The nanobody in this study covered a largely hydrophobic groove on an ABM domain-containing protein from Actinomycetota. Strands formed the floor of the groove, helices and a loop lined it, and charged side chains sat around the rim. All structures and binding outcomes described here were computed, not measured.

Target sequence: MLIVTARVRLQTGKSQEFLEAVRVMKPQVMNDPGAIEYSLHRSADEPDMFLFYERYETNEAFDYHLSTAHFKVLAGQIDPLMAVPGEIGMWVEELL

Starting nanobody: EVQLVESGGGLVQAGGSLRLSCAASGFTGFFYIMTWYRQAPGKEREWVAAINNYGRTKYADSVKGRFTISRDNSKNTVYLQMNSLKPEDTAVYYCNVELFGRDDDSEQYWGQGTQVTVSS

This is the structural model for those sequences.
């Protein structure tokens, strides 16, 4: 399982527009082959800070997701809302 | 403004190695793809290798196993490590970034290029 995290800090007052963009895109992601989980979380401490938490069966499933029109549309909608570059994490699930 | 500055080109003997750098600035980008292209005199520009900001890579068949694209997030810099160089790798190498706008539109930006010359 591939785990992807993306931390996004928004410009002040942009969270409603951001949340709407993600709300529209999320159901489409769940139809991407090998997409297992796609979750958005708000920081408990910092306004306008959000975390994407994503799970994919394989690296190829993730590559497919990044190639989709719905992801590219989301990227274009989110980019002008961001205050700073996003922070990306890539993780492999440890079986404990 | 988006700026891309290539460096690391030069003259090298066949079988040698070079490392190209592309320093990028002027965009935040939730998702973007950085690509190396090359153009030999009298030929069309050729796609060589790409990396996105999630670290996913692709390579042209002519360079697989010899070239490695990588990135350094802290410097917003993309590298092309070129090993086992051949005379046919001689070209001007260009860095490109593709940014995505609304409605599945994209915009591409280009550096000025760096010359790589591989002598026999």
């Amino acid at each position: 399982m591939l785990i992807v995290t993306a931390r996004v800090r928004l410009q002040t007052g942009k969270s409603q527009e951001f949340l709407e963009a993600v709300r529209v895109m999320k159901p489409q992601v769940m139809n991407d082959p090998g997409a297992i989980e796609y979750s958005l979380h708000r920081s408990a401490d910092e306004p306008d800070m959000f975390l994407f938490y994503e799970r994919y069966e394989t690296n190829e499933a993730f590559d497919y997701h990044l190639s989709t029109a719905h992801f590219k549309v989301l990227a274009g909608q989110i980019d002008p809302l961001m205050a700073v570059p996003g922070e990306i994490g890539m993780w492999v699930e440890e079986l404990l | 403004e988006v700026q891309l500055v290539e460096s690391g080109g030069g003259l090298v003997q066949a079988g040698g190695s070079l490392r190209l750098s592309c320093a990028a600035s002027g965009f935040t980008g939730f998702f973007y793809i950085m690509t190396w292209y090359r153009q030999a005199p009298g030929k069309e520009r050729e796609w060589v290798a790409a990396i996105n900001n999630y670290g996913r890579t692709k390579y042209a068949d002519s360079v697989k196993g010899r070239f490695t694209i990588s990135r350094d997030n802290s410097k917003n810099t993309v590298y092309l490590q070129m090993n086992s160089l051949k005379p046919e790798d001689t070209a001007v190498y260009y860095c490109n970034v593709e940014l995505f706008g609304r409605d599945d539109d994209s915009e591409q930006y280009w550096g000025q290029g760096t010359q790589v010359t591989v002598s026999s």

Residues are numbered sequentially along each chain, without an antibody numbering scheme. Changes always refer to the binder, and the residues it touched belong to the target. Each trial was built on the best design so far and compared with it.

## Trial 1: G29R

G29 in CDR1 hydrogen-bonded to the target's D79 through its backbone. Replacing it with arginine was predicted to be neutral, so the change was not kept. R29 lay against D79 and formed a salt bridge, but an exposed ion pair may barely repay the cost of ordering a long side chain.

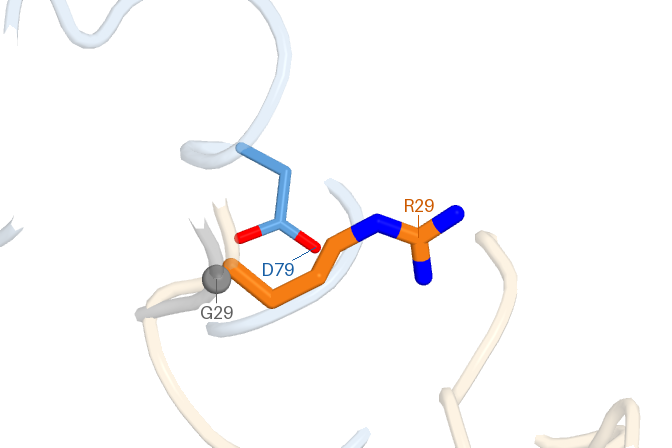
G29R beside target D79, with the old side chain in gray, the new one in orange and target residues in blue. Throughout, dashed lines are the polar contacts of just the one model drawn; the text follows the consensus of the predictions, so the two can differ.

## Trial 2: T28I/N53L

T28 in CDR1 hydrogen-bonded to D79 and rested on V84 and P85, while N53 in CDR2 grazed I88. The pair was predicted to be severely damaging. No reliable binding arrangement emerged, and this trial alone could not assign blame.

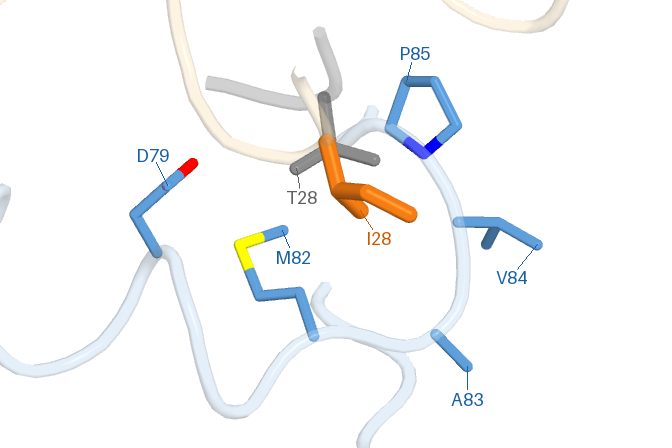
T28I with target D79, M82, V84 and P85.

## Trial 3: F30W/R56Y

F30 in CDR1 sat in a pocket formed by V8, F52, F71, A75, I78 and M82, with its backbone bonded to D79. R56 in CDR2 lay along N59 and F62 and made a salt bridge with D63. Together the changes were predicted to be very damaging, and the docking became uncertain. Crowding in the pocket and loss of the charge pair were both plausible causes.

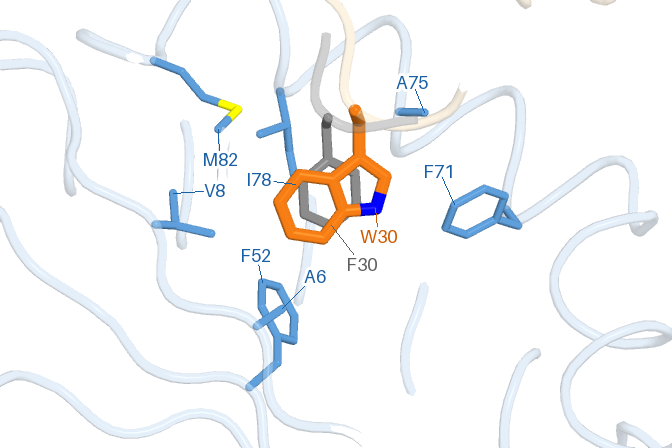
F30W among target V8, F52, F71, A75, I78 and M82.

## Trial 4: T28I/R102K

T28, with its contacts to D79, V84 and P85, was changed along with R102 in CDR3, which leaned on Q77. This combination was predicted to be advantageous and became the best design so far. I28 settled against M82 and V84, while K102 only brushed V73 and G76. Isoleucine plausibly suited that greasy loop, though the credit could not be divided. The result also cast suspicion on N53L in trial 2.

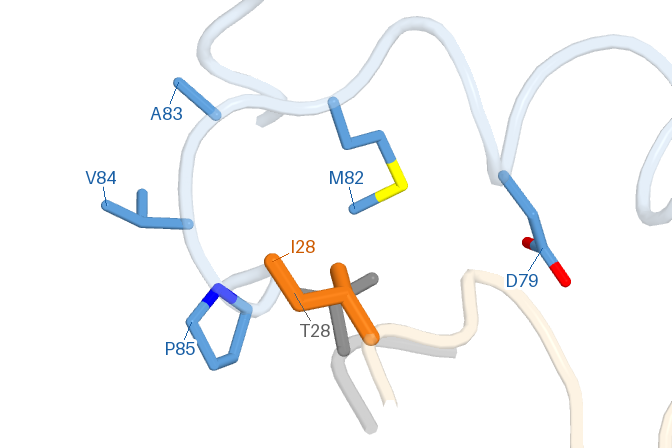
T28I beside target D79 and the loop from M82 to P85.

## Trial 5: Y54N

Y54 in CDR2 covered V4, F62, L66 and I88. Asparagine here was predicted to be highly damaging, leaving no dependable model of the complex. A small polar side chain probably could not replace a ring spanning this hydrophobic patch.

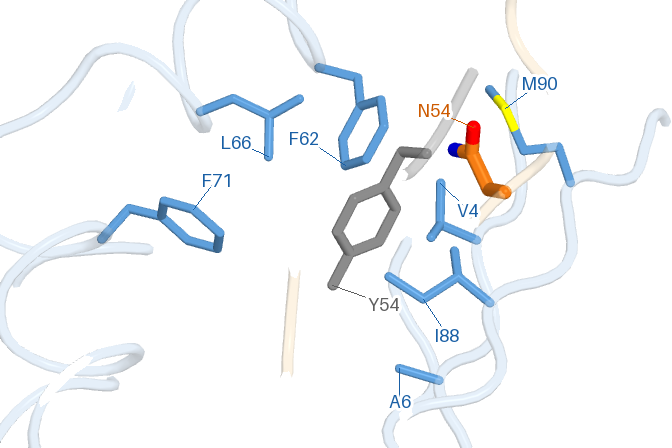
Y54N with target V4, F62, L66 and I88.

## Trial 6: R56H

R56 touched N59 and F62 and paired with the charge of D63. The prediction for histidine was strongly damaging. H56 still contacted D63 and hydrogen-bonded to it, but the salt bridge and the other contacts were gone. Histidine is shorter and mostly uncharged, so both reach and charge likely mattered.

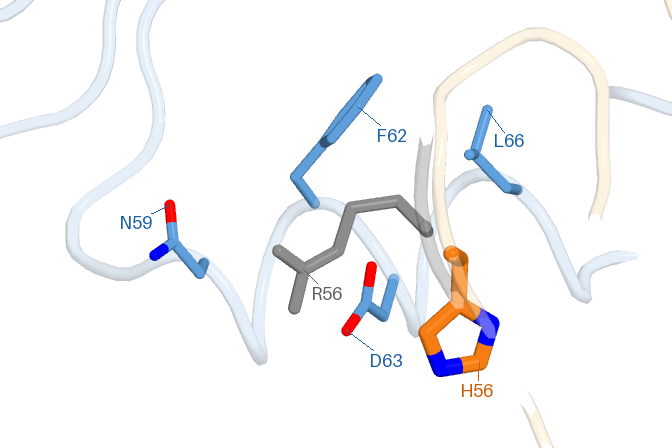
R56H near target N59, F62 and D63.

## Trial 7: F31Y/Y54Q

F31 in CDR1 lay against L66 and F71, sharing L66 with the patch under Y54. Changing both was predicted to be very damaging, with no trustworthy placement of the binder. Losing the ring at 54 may have been enough, as in trial 5, so the effect of F31Y stayed unknown.

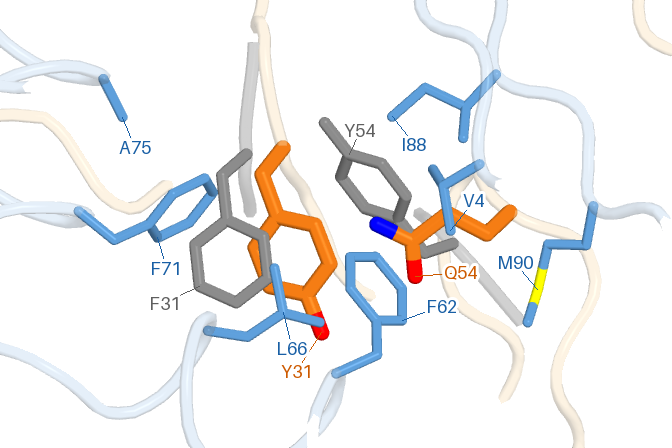
F31Y and Y54Q with target V4, F62, L66, F71 and I88.

## Trial 8: F31M/N52S

F31 contacted L66 and F71, and the binder's N52 in CDR2 skimmed L66. A heavily damaging effect was predicted. M31 touched F71 and I88 but left L66, and S52 made no lasting contact. CDR1 gained contacts with A6, P85 and G86, while Y54 lost V4, R56 lost F62 and the binder's F100 lost K72. The binder seemed to have shifted, though neither change could be singled out.

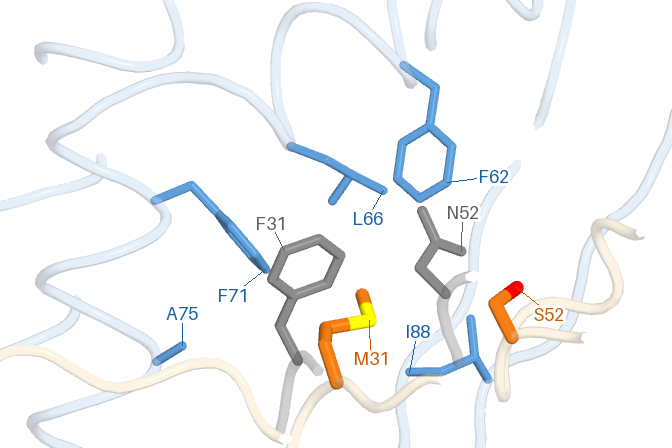
F31M and N52S near target L66, F71 and I88.

## Trial 9: F30W

Here the change to F30, which filled the pocket around V8, F52 and F71, was made alone. It was predicted to be severely damaging. W30 kept the original contacts and also reached A6, so the contacts did not explain the loss. The larger ring may have strained a pocket that was already full.

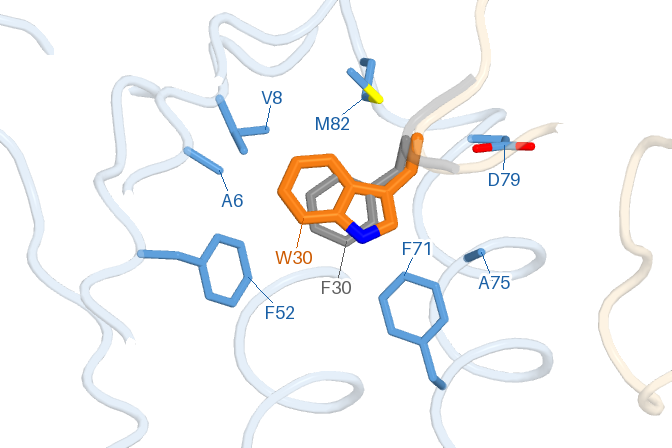
F30W with target A6, V8, F52, F71, A75 and M82.

## Trial 10: F30Y/G101A

F30 occupied its pocket, and G101 in CDR3 lightly touched K72, V73 and G76. The changes were predicted to be tolerated without gain and were not carried forward. Y30 kept the backbone bond to D79 and its pocket contacts except M82, while A101 stayed marginal. The pocket apparently accepted a phenol ring more readily than an indole.

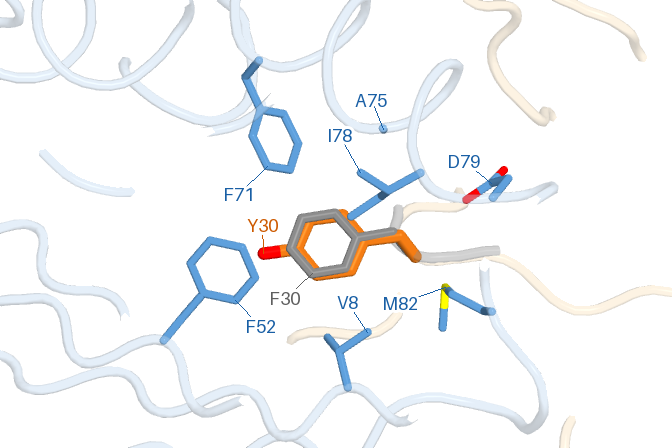
F30Y among target V8, F52, F71, A75, I78 and M82.

## Trial 11: D104T

D104 in CDR3 rested against A69. Threonine was predicted to be neutral and was set aside. T104 made the same contact, which suggested that the acidic group contributed little there.

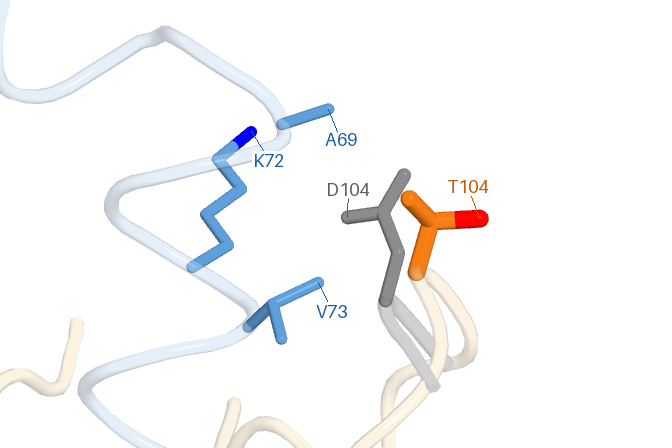
D104T near target A69, K72 and V73.

## Trial 12: G29S/E107L

By now G29 only grazed D79 and M82, and E107 in CDR3 had no persistent target contact. Predicted to be advantageous, the pair gave a new best design so far. S29 hydrogen-bonded to D79, while L107 remained off the interface. Elsewhere, D104 gained K72 and F30 lost M82. A short hydroxyl donor beside a carboxylate was the likeliest explanation, but an indirect effect of L107 could not be excluded.

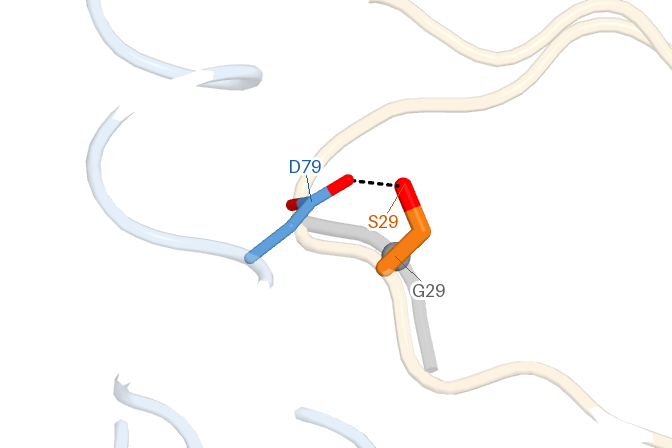
G29S beside target D79.

## Trial 13: N52R

The binder's N52 made only glancing contact with L66. Even so, arginine was predicted to be very damaging. R52 hardly touched L66 either, but F30 traded A75 for A6, F31 gained F62 and I88, Y54 lost V4 and D104 lost K72. The bulky side chain probably disturbed how the neighbouring aromatics sat.

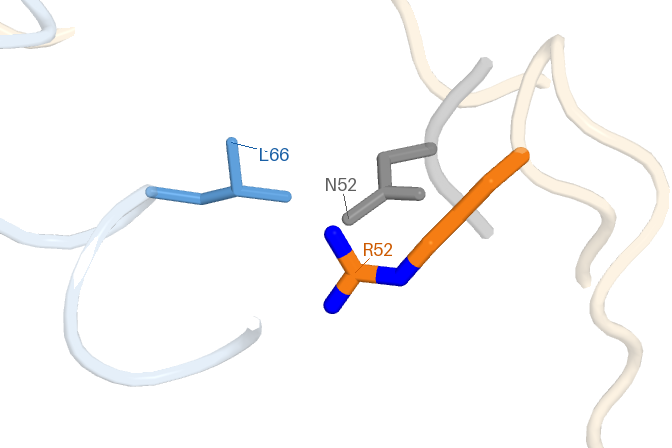
N52R next to target L66.

## Trial 14: Y54K

Y54, lying over V4, F62, L66 and I88, was replaced by lysine. The predicted effect was severely damaging, and no convincing complex resulted. As with asparagine, the ring's broad nonpolar surface was lost, and burying a charge may have added to the cost.

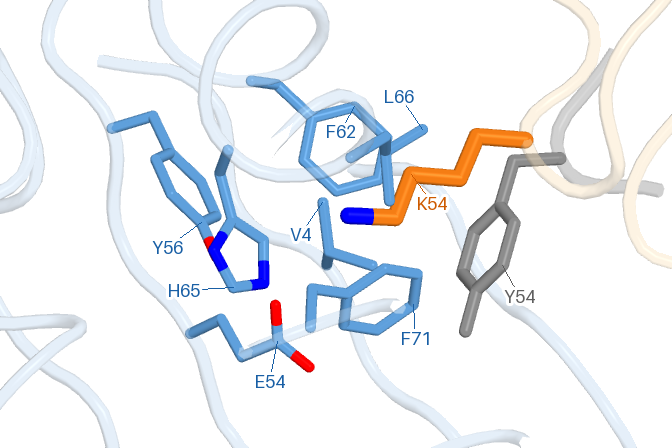
Y54K, laid onto the earlier design's pose, with target V4, F62, L66 and F71.

## Trial 15: F31N

F31 bridged L66 and F71. Asparagine in its place was predicted to be highly damaging. N31 kept only F71, and although F30 regained M82, Y54 lost V4 and D104 lost K72. Methionine had also lost L66 in trial 8, suggesting that the phenyl ring was needed to span both residues.

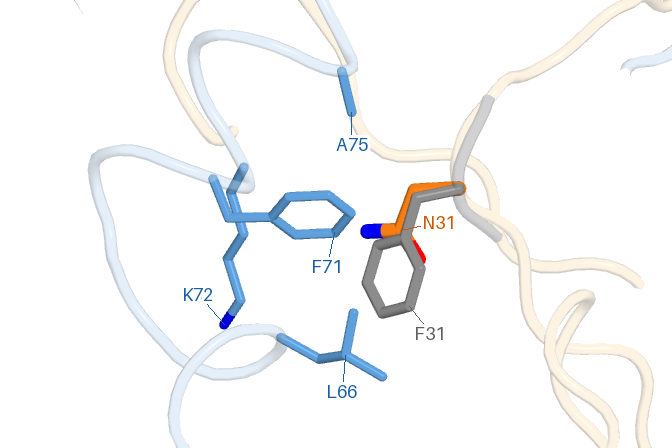
F31N near target L66 and F71.

## Trial 16: S29P

S29 hydrogen-bonded to D79. Proline was predicted to be damaging, though less so than the preceding change. P29 touched D79 without the bond, I28 came off M82 and V84, and F30 left V8 for M82, P85 and G86. Proline's rigid backbone and lack of a donor probably reshaped CDR1.

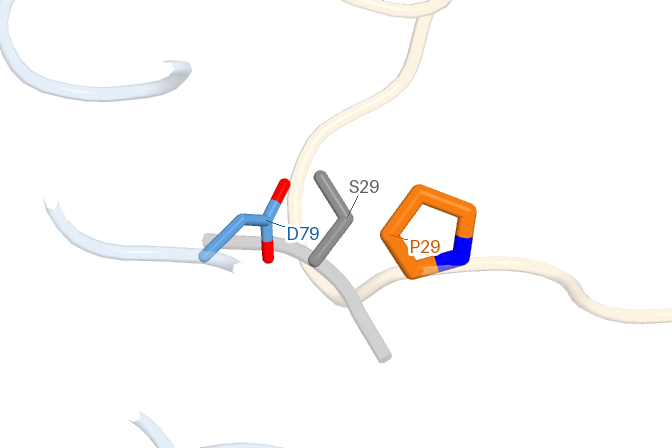
S29P beside target D79.

## Trial 17: D104G

D104 now lay against K72. The switch to glycine was predicted to be advantageous and was carried forward. G104 barely reached K72 and V73, while K102 gained contact with Q77. Since threonine had been neutral on an earlier design, added flexibility or reduced bulk in CDR3 seemed a likelier cause than removal of the charge.

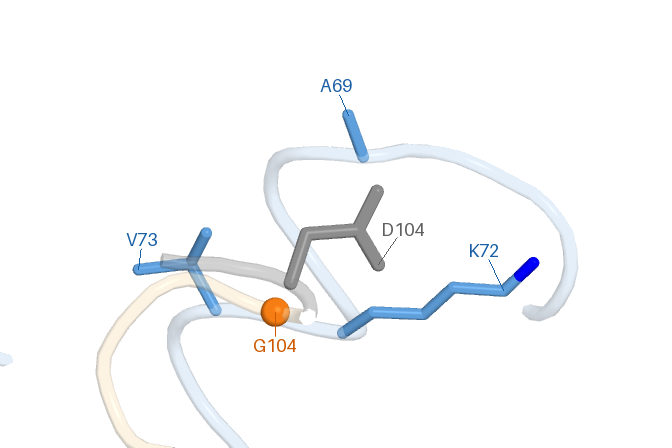
D104G near target A69, K72 and V73.

## Trial 18: S29D/F30W

S29 bonded to D79, and F30 contacted V8, F52, F71, A75 and I78. This pair was predicted to be strongly damaging. D29 put a negative charge beside D79, W30 added A6 and M82, I28 moved from M82 to P85, and K102 lost Q77. Repulsion may have contributed, but tryptophan alone had already fared badly.

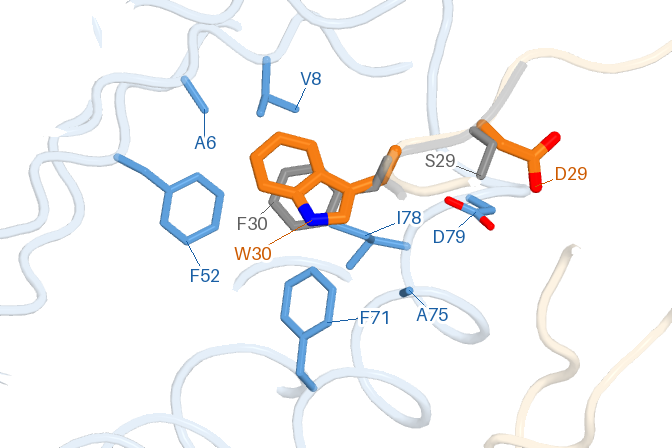
S29D and F30W with target V8, F52, F71, I78 and D79.

## The resulting design

The best design overall came from trial 17 and carried T28I/G29S/R102K/D104G/E107L. It was predicted to bind far better than the starting nanobody, with a confidently modelled interface.

Final sequence: EVQLVESGGGLVQAGGSLRLSCAASGFISFFYIMTWYRQAPGKEREWVAAINNYGRTKYADSVKGRFTISRDNSKNTVYLQMNSLKPEDTAVYYCNVELFGKDGDSLQYWGQGTQVTVSS

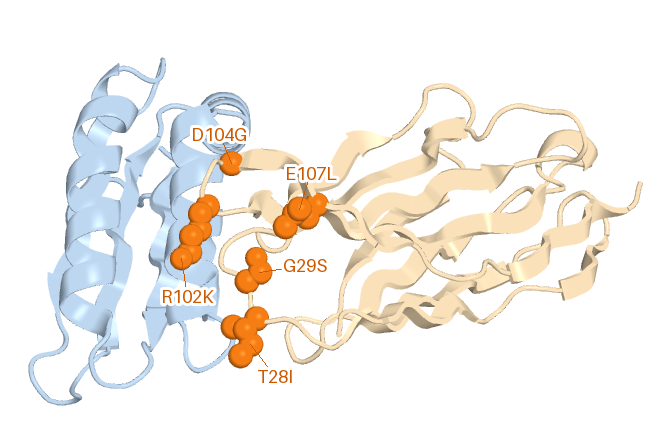
The final complex, with the target in pale blue, the binder in pale orange and the side chains that differ from the start as orange spheres.

The predictions favored an aromatic core on the binder: F30 in the pocket around target V8, F52 and F71, F31 across L66 and F71, and Y54 over V4, F62, L66 and I88. Tyrosine was tolerated at 30, alongside G101A. At the rim they favored the long, positive R56 against D63 and, as parts of paired changes, a hydrophobic I28 on M82 and V84 and a small donor, S29, beside D79. CDR3 was more forgiving, with F100 on K72, K102 on Q77 and glycine preferred at 104.

They argued against tryptophan at 30, proline at 29, polar replacements for the rings at 31 and 54, and histidine at 56. An acid beside target D79 was also suspect. The binder's N52 and N53 looked safest left alone despite their modest contacts. Throughout, fit and chemistry appeared to matter more than simply touching more of the target.